Interviewer: The target is a DUF6673 family protein from Filifactor alocis, possibly just one domain of it: MAQFKRRNNVLDLDFDGVLFTVDPTKKEFLNAVNNFRKKAVEMQDLSDSEDFAKSFESALKGLVGCIDEMLGENAAKKIFGDSEINLFDCLDVIEYVMNSLQEFNAEKSKKYNIARVAR

The starting binder is a nanobody: QVQLQESGGGLVQAGGSLRLSCAASGSTKLIYQTDWDRQAPGKQRELVATITKDGGTNYADSVKGRFTISRDNAKNTVYLQMNSLKPEDTAVYYCNANAKLGRIPLDSYWGQGTQVTVSS

Structure prediction before any mutation:
Amino acid sequence: MAQFKRRNNVLDLDFDGVLFTVDPTKKEFLNAVNNFRKKAVEMQDLSDSEDFAKSFESALKGLVGCIDEMLGENAAKKIFGDSEINLFDCLDVIEYVMNSLQEFNAEKSKKYNIARVAR
Amino acid sequence: QVQLQESGGGLVQAGGSLRLSCAASGSTKLIYQTDWDRQAPGKQRELVATITKDGGTNYADSVKGRFTISRDNAKNTVYLQMNSLKPEDTAVYYCNANAKLGRIPLDSYWGQGTQVTVSS
Repeated sequence: MAQFKRRNNVLDLDFDGVLFTVDPTKKEFLNAVNNFRKKAVEMQDLSDSEDFAKSFESALKGLVGCIDEMLGENAAKKIFGDSEINLFDCLDVIEYVMNSLQEFNAEKSKKYNIARVAR
Repeated sequence: QVQLQESGGGLVQAGGSLRLSCAASGSTKLIYQTDWDRQAPGKQRELVATITKDGGTNYADSVKGRFTISRDNAKNTVYLQMNSLKPEDTAVYYCNANAKLGRIPLDSYWGQGTQVTVSS
């Protein structure tokens, strides 16, 4: 069995061979994550409204922006290439990033707190 | 952004009861789970009770049958009813709210804590 170990406090992200290395402690990355969290609230509000169809393209552009803020300039373009970018694919990319961040944070909490790991 | 405020702590004799409150304000729509944790002096923070948006609850073995977690959605408040209190329940109690969008984990929010002291 292989053991995964973090190196140099980074996230190593692999999108079907398209690789990114992100320092999750950098202010720029933390700001990008926070901006996505705000966008998530806005998207939930829009999905509850009768105007969801009108908001779809705005939401897509917003999520592409979140990906580029998290992973670097043109990151969404690098991941999707010539493929048509859709909302669900953007959400899947962000889910992978956010799950990876959550695992990173849980490992740090486990190292300093044996009773409970931060989620 | 979510802010949590705990209240209801205090000094109580063993065998007594307290009810803690965790009032949430701000962007609370995406909170899917709220926990009560506690930390006694010199000890690790431990999970005490959990309530999910759909009403599921879970408890640490040390408090099962004595503590009840509940929620008032109209007030955005989660409660911890603590009965049959013991000196070993003495701790700072923290409220922790967890948010998600679908399956995407978002932020985790913590209150400042409320002291519970149970005297012999």

Where do they meet?

Designer: Mostly on the target's helices. The binder's CDR3 lies across a largely hydrophobic patch that includes target F36, A40, L91 and M98, with R37 and E95 at its edges. CDR1 reaches target V41, Q44, D45 and D48, while binder D35 and D37 pair with R116 in a target loop. Numbering runs sequentially along each chain, without an antibody scheme. All structures and effects here come from computation, not experiment. Each mutant is compared with the template, the leading design at that point.

Interviewer: Binder L101, in CDR3, rests against target A40. What does L101Y do?

Designer: Predicted affinity increases, and this mutant becomes the template. The tyrosine keeps target A40 and also reaches M43, Q44 and L91, although binder L106 loses touch with A40. The longer, flat side chain probably covers surface that leucine leaves open.

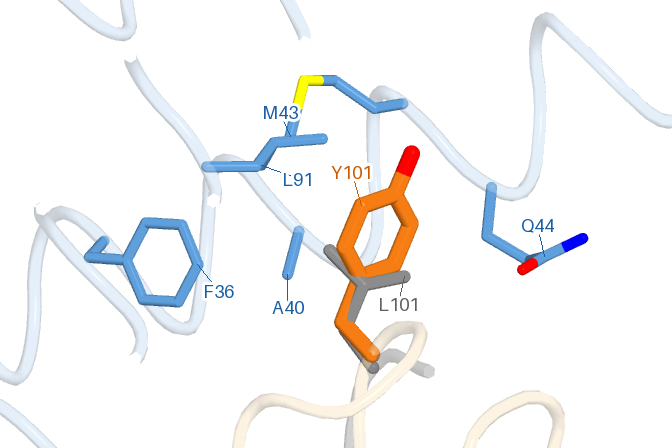
L101Y beside target A40, M43, Q44 and L91, with the old side chain gray, the new one orange and target residues blue. Dashes in these pictures mark polar contacts in a single prediction; the text counts only contacts that most of the models share.

Interviewer: Nearby, binder R103 lies against target E95 and forms a salt bridge with it. How about R103N?

Designer: Predicted affinity is about the same, so the template keeps arginine. Asparagine only grazes target E95. The salt bridge seems to add little net benefit, as often happens when charges can be satisfied by water instead.

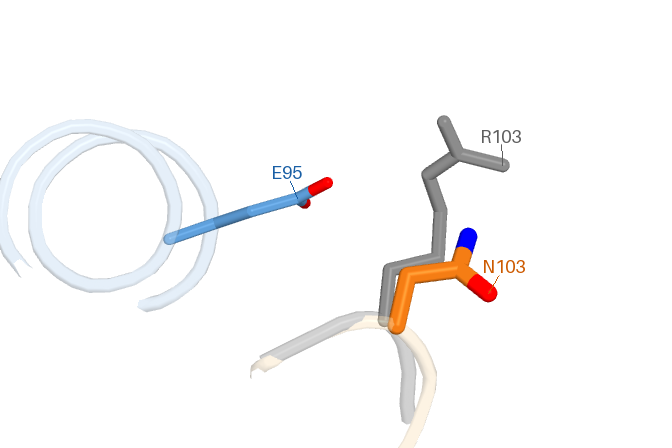
R103N next to target E95.

Interviewer: Take N96D, Y101H and P105S together, all in CDR3. N96 has no lasting contact in this template, Y101 covers its patch, and P105 sits against target M98, N99 and Q102.

Designer: Predicted affinity falls sharply, and the binder can no longer be placed reliably. Histidine and serine offer less hydrophobic surface than the residues they replace, which may matter, but the three effects can't be separated.

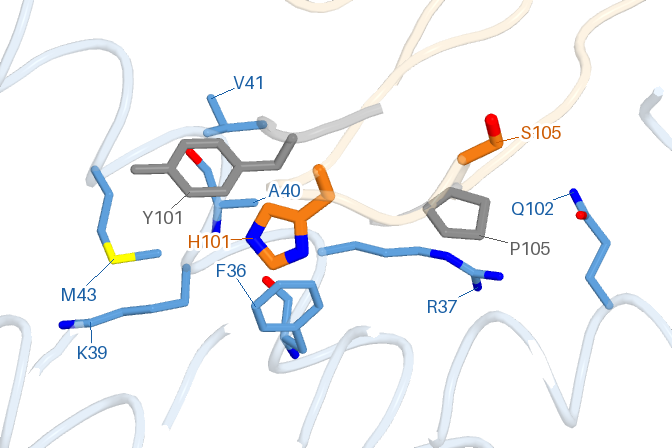
Y101H and P105S overlaid on the template's pose, near target F36, R37, A40, M43 and Q102.

Interviewer: What about K29Y, Y32W and Y101K? In CDR1, K29 touches target Q44 and pairs with D45 and D48, while Y32 brushes R119. Y101 is as before.

Designer: They are predicted to weaken binding greatly, leaving no trustworthy model of the complex. The mutant removes a positive charge from beside the target's acidic residues and puts one on a partly hydrophobic patch. Either could be costly, as could the bulky tryptophan.

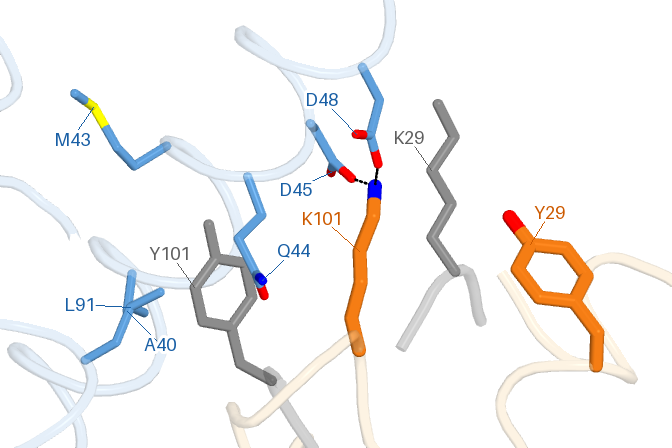
Y101K and K29Y with target A40, M43, Q44, D45, D48 and L91.

Interviewer: And Y32F alone, at that position with its faint touch on target R119?

Designer: Predicted binding is essentially unchanged, and the change isn't kept. Phenylalanine makes no lasting contact, so the tyrosine hydroxyl appears to contribute little.

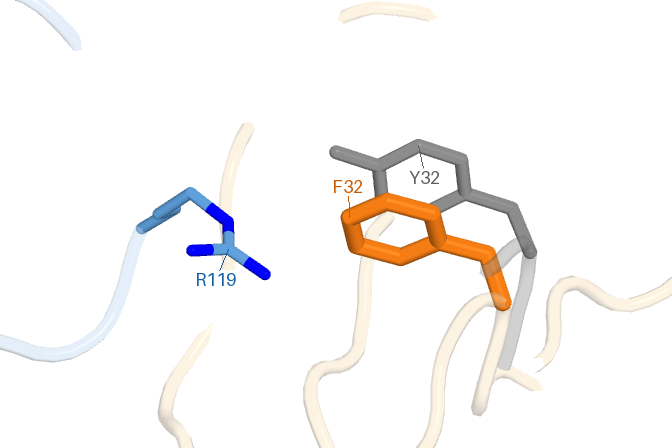
Y32F near target R119.

Interviewer: Binder N98, in CDR3, just brushes target A118 and R119. What happens with N98E?

Designer: It is predicted to boost binding and joins the template. The glutamate itself has no persistent partner, but binder L106 regains target A40 and adds a backbone hydrogen bond to target R37. Perhaps the loop settles better, or the negative charge suits the nearby target arginines. Direct contacts from position 98 don't explain the gain.

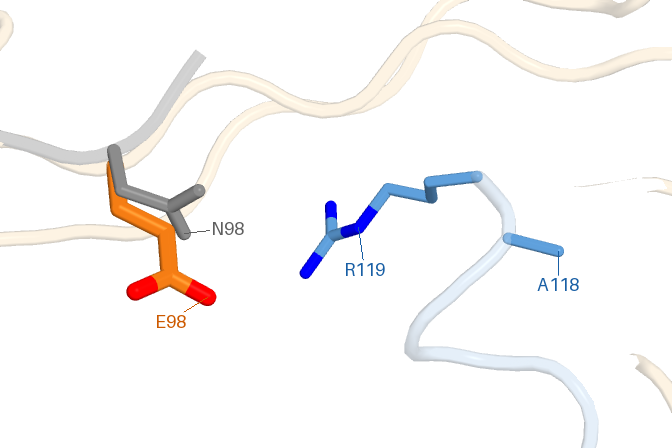
N98E beside target A118 and R119.

Interviewer: T57, in the binder's CDR2, doesn't engage the target. Does T57I matter?

Designer: Predicted affinity holds level, so the template stays. Isoleucine doesn't engage the target either. In the framework, binder D37 gains contact with target R116 and binder Q44 hydrogen-bonds to target N113, with no evident benefit.

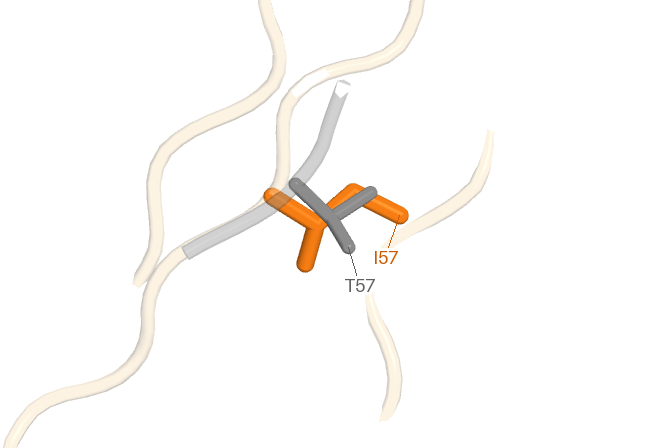
T57I, with no target residue close enough to be drawn.

Interviewer: Back to P105, lying against target M98, N99 and Q102. What does P105A do by itself?

Designer: Predicted affinity decreases. Alanine only skims target M98 and Q102, and new contacts from binder D35 and E98 to target R119 don't compensate. Proline probably both fills this spot and restrains the backbone, holding its neighbors in position.

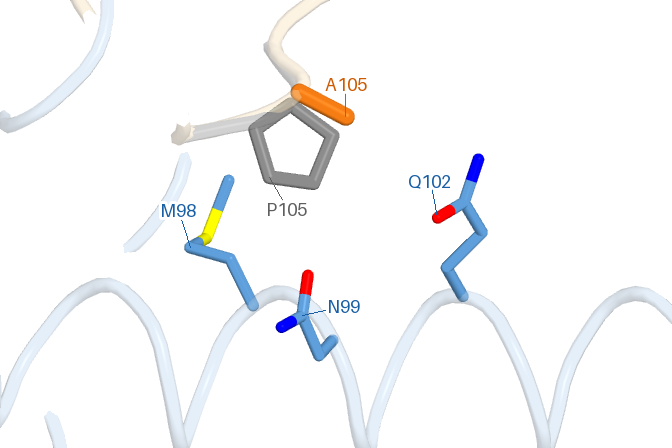
P105A with target M98, N99 and Q102.

Interviewer: Consider S27A, Y101W and L106G. S27, in CDR1, grazes target V41, and Y101 is on its patch. L106, in CDR3, contacts target F36, R37 and A40 and makes that backbone hydrogen bond.

Designer: Predicted affinity drops steeply, and no dependable binding arrangement emerges. Glycine strips away a hydrophobic side chain and loosens the loop, while tryptophan may be too large. Both are plausible causes, but this mutant doesn't single one out.

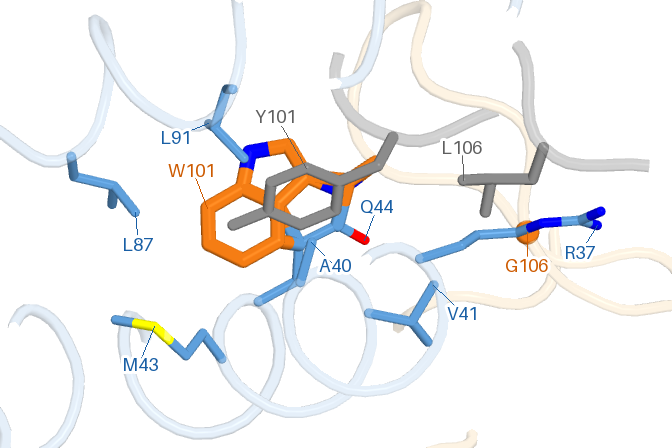
Y101W and L106G among target R37, A40, V41, M43, Q44 and L91.

Interviewer: Binder Q33, in CDR1, has no regular partner on the target. How does Q33R fare?

Designer: It is predicted to leave binding much as it is, and isn't adopted. The arginine ends up near target R119. Like charges repel, but these long side chains may have room to avoid each other.

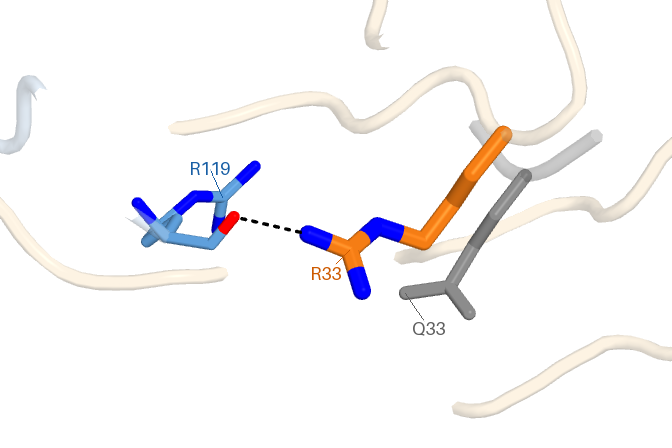
Q33R near target R119.

Interviewer: What of I104F, P105E and L106I? In CDR3, I104 nestles among target F36, L91, I94, E95 and M98, and P105 and L106 hold the contacts we've described.

Designer: The combination is predicted to diminish binding severely, and the binder's position becomes uncertain. It introduces a bulky ring, a charge and different branching into consecutive residues that fit closely. Any of these might disrupt the fit.

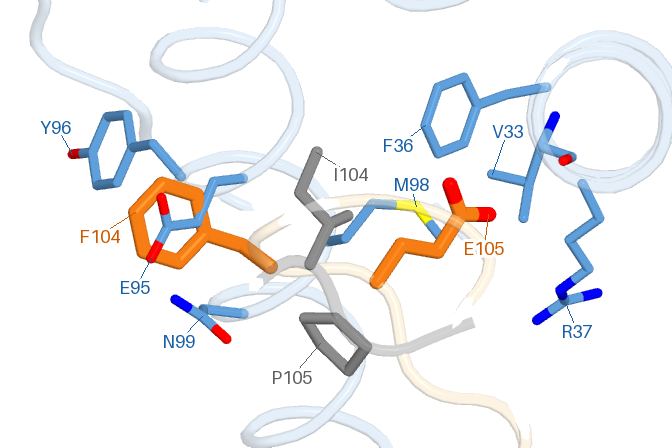
P105E and I104F overlaid on the template's pose, near target F36, R37, E95, M98 and N99.

Interviewer: And L106Y alone, replacing the leucine against target F36, R37 and A40?

Designer: Predicted affinity falls a long way, with no credible placement on the target. Here a single change is responsible. The space probably accommodates leucine but not a long, rigid ring with a hydroxyl, so the substitution that helps at 101 doesn't transfer to 106.

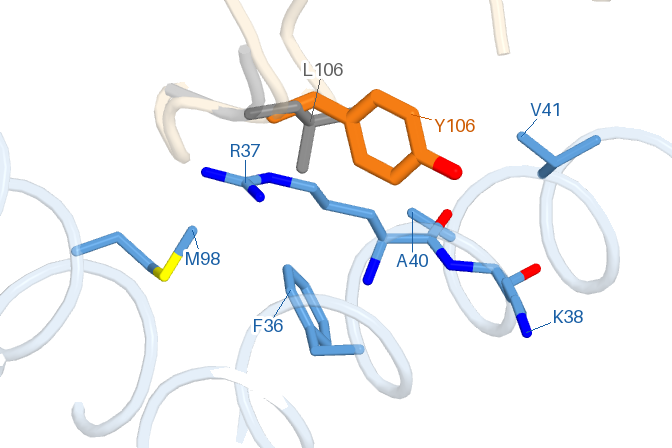
L106Y overlaid on the template's pose, with target F36, R37, A40, V41 and M98.

Interviewer: Those same three residues, spanning the patch around target F36 and M98, can also become I104M, P105Y and L106D. What then?

Designer: Predicted affinity decreases drastically, and the complex can't be modelled with confidence. Burying aspartate where leucine was would be expensive, and tyrosine lacks proline's backbone constraint. These remain suspicions, since methionine arrives along with them.

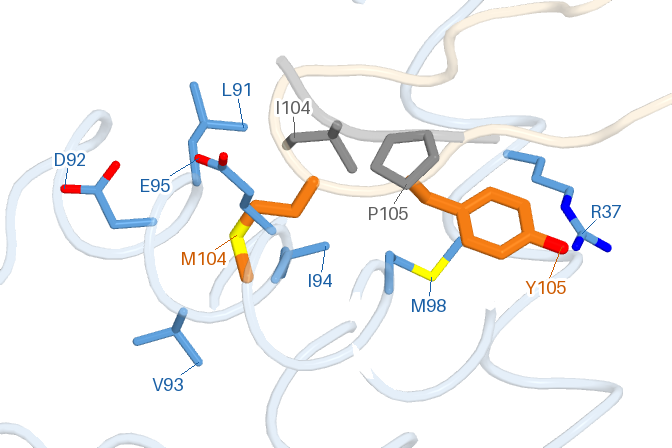
I104M and P105Y overlaid on the template's pose, near target R37, L91, I94, E95 and M98.

Interviewer: A99 is in the binder's CDR3 but makes no sustained contact. What does A99L do?

Designer: Predicted affinity hardly moves, and the template keeps alanine. Leucine finds no partner either. Binder K29 loses its salt bridge to target D45 and binder L30 comes off target A40, which suggests those contacts are dispensable.

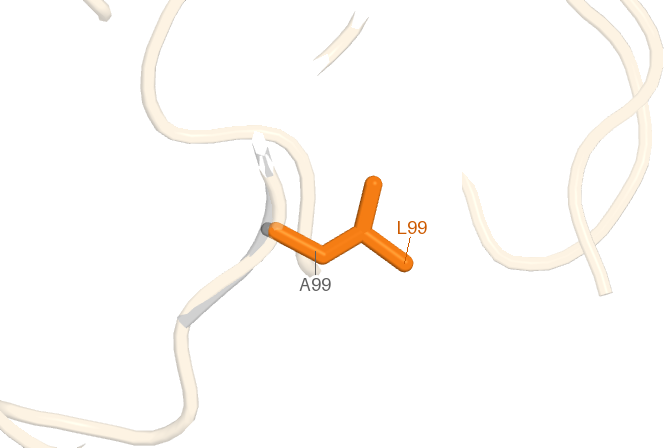
A99L, with no target residue near enough to show.

Interviewer: How about L30V, R103Y and I104L? L30, in CDR1, touches target A40, V41 and Q44. R103 pairs with target D92 and E95 in this template, and I104 occupies its hydrophobic niche.

Designer: Together they are predicted to weaken binding markedly, and no reliable structure of the complex results. The earlier asparagine mutant suggests that losing R103's charge is tolerable, though adding a ring may not be. Valine shortens the reach at 30, and leucine alters the shape at 104. Which matters most is unresolved.

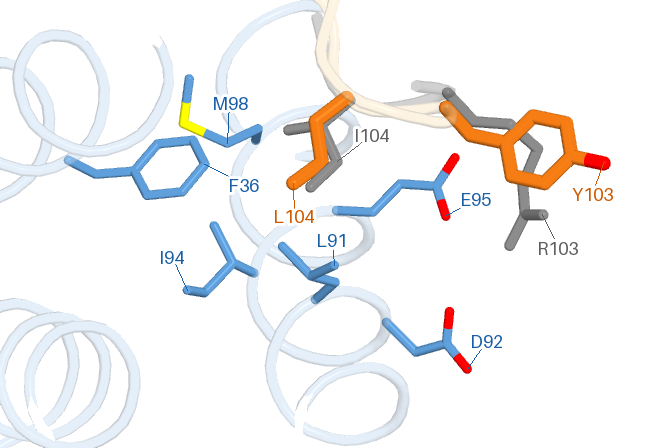
I104L and R103Y with target F36, L91, D92, I94, E95 and M98.

Interviewer: Suppose we combine L30H, I104V and P105A, at the positions touching target V41, F36 and M98 respectively, among others.

Designer: Predicted affinity falls heavily, and the binder has no well-defined placement. P105A alone costs less than this, so the other changes probably add to the loss. Valine could leave a gap at 104, and histidine is more polar than the leucine it replaces.

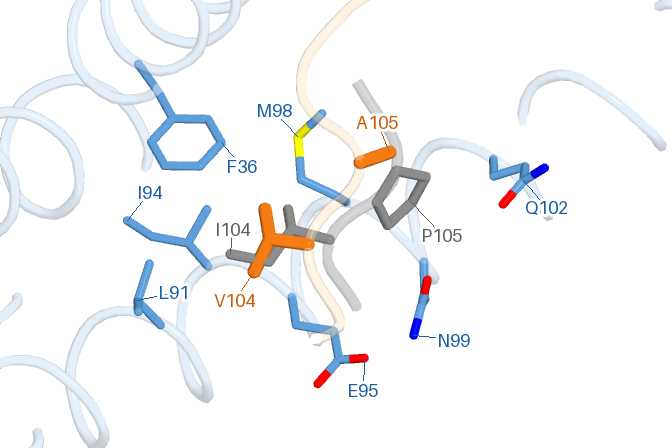
I104V and P105A among target F36, L91, I94, E95, M98, N99 and Q102.

Interviewer: Binder D107, in CDR3, lies against target R37 and forms a salt bridge with it. What about D107M?

Designer: That is predicted to diminish binding. Methionine still touches target R37 but can't pair with its charge. This salt bridge therefore seems to matter more than the one at 103, perhaps because it secures the arginine that binder L106 also contacts.

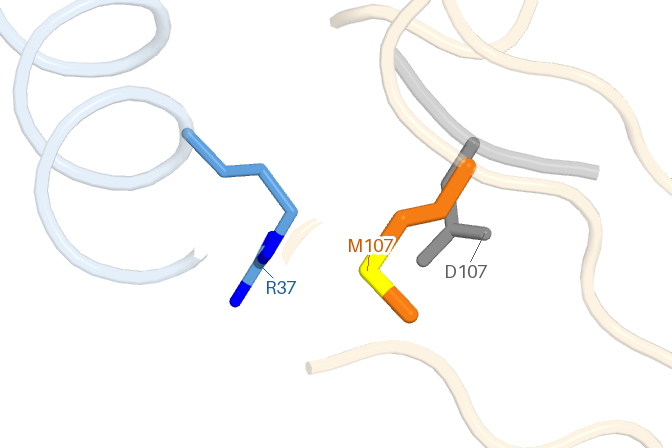
D107M beside target R37.

Interviewer: Now T57I and A99L return, together with S108V in CDR3. None of the three original residues has a consistent contact with the target.

Designer: Predicted affinity rises, and all three enter the template. None of the new side chains engages the target. Binder E98 gains a hydrogen bond to target Q102, while the K29 and L30 contacts lost with A99L alone go again. An indirect effect on loop shape is plausible. T57I and A99L are each neutral alone, but S108V never appears alone, so the gain could come from it or from the combination.

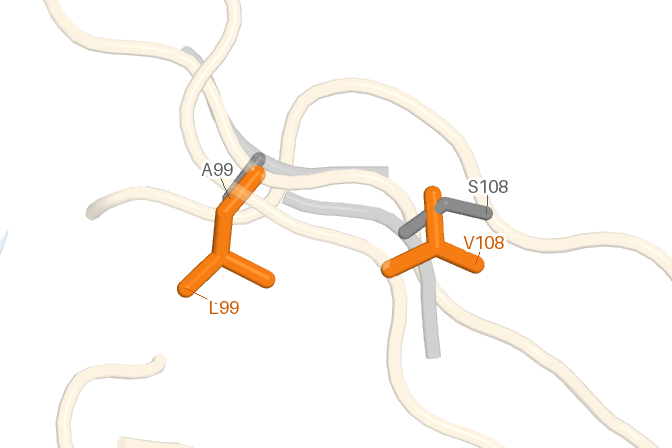
S108V and A99L, with no target residue within drawing range.

Interviewer: What do S27I, N96G and E98Q do? S27 grazes target V41, N96 now brushes target R116, and E98 has that hydrogen bond to target Q102.

Designer: They are predicted to weaken binding, so the template stands. I27 rests on target V41, Q98 moves to target A118, and G96 contacts nothing consistently. Binder K29 regains target D45, and binder D37 and L47 reach target R119. However, the salt bridge from binder D35 to target R116 disappears, along with the Q102 hydrogen bond and L106's backbone bond to target R37. Those losses may outweigh the gains, though no single change can be blamed.

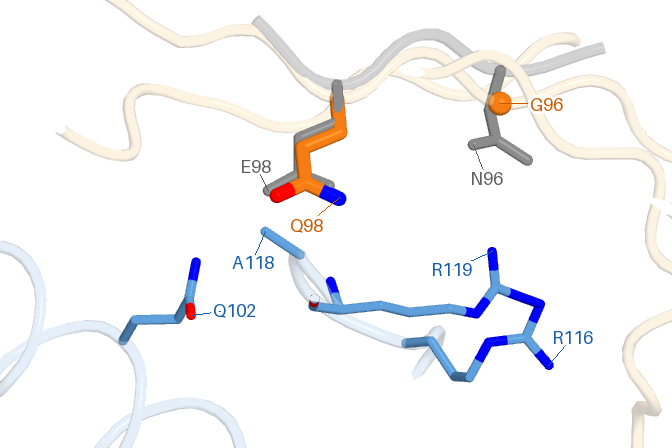
E98Q and N96G near target Q102, R116, A118 and R119.

Interviewer: Which design comes out on top?

Designer: The template carrying T57I, N98E, A99L, L101Y and S108V. Its predicted affinity is far higher than the starting binder's, though the modelled interface is only moderately certain.

Its sequence is: QVQLQESGGGLVQAGGSLRLSCAASGSTKLIYQTDWDRQAPGKQRELVATITKDGGINYADSVKGRFTISRDNAKNTVYLQMNSLKPEDTAVYYCNAELKYGRIPLDVYWGQGTQVTVSS

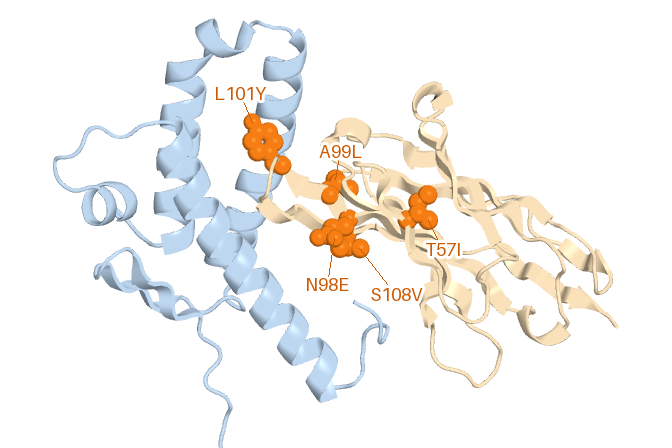
The whole final complex, with the target pale blue, the binder pale orange and the side chains that differ from the start as orange spheres.

Interviewer: So what does this target want from a binder?

Designer: The predictions favor a closely fitted, hydrophobic CDR3 on the target's helices. That means tyrosine at binder 101 to span target A40, M43, Q44 and L91, isoleucine at 104 among target F36, L91, I94 and M98, proline at 105, and leucine at 106. The evidence for 104 is less direct, since it only changes alongside other positions.

Around that core, they favor aspartate at binder 107 for target R37, and glutamate at 98. The leading design also keeps binder D35 and D37 paired with target R116, K29 with target D48, and L30 against target V41 and Q44. Binder positions 32, 33 and 103 tolerate the single changes tried, and the hydrophobic set at 57, 99 and 108 is favored as a group.

The predictions argue against tyrosine at 106, trimming proline 105 to alanine, and removing the charge at 107. They also discourage rebuilding several core positions at once, since every such mutant is predicted to bind far more weakly.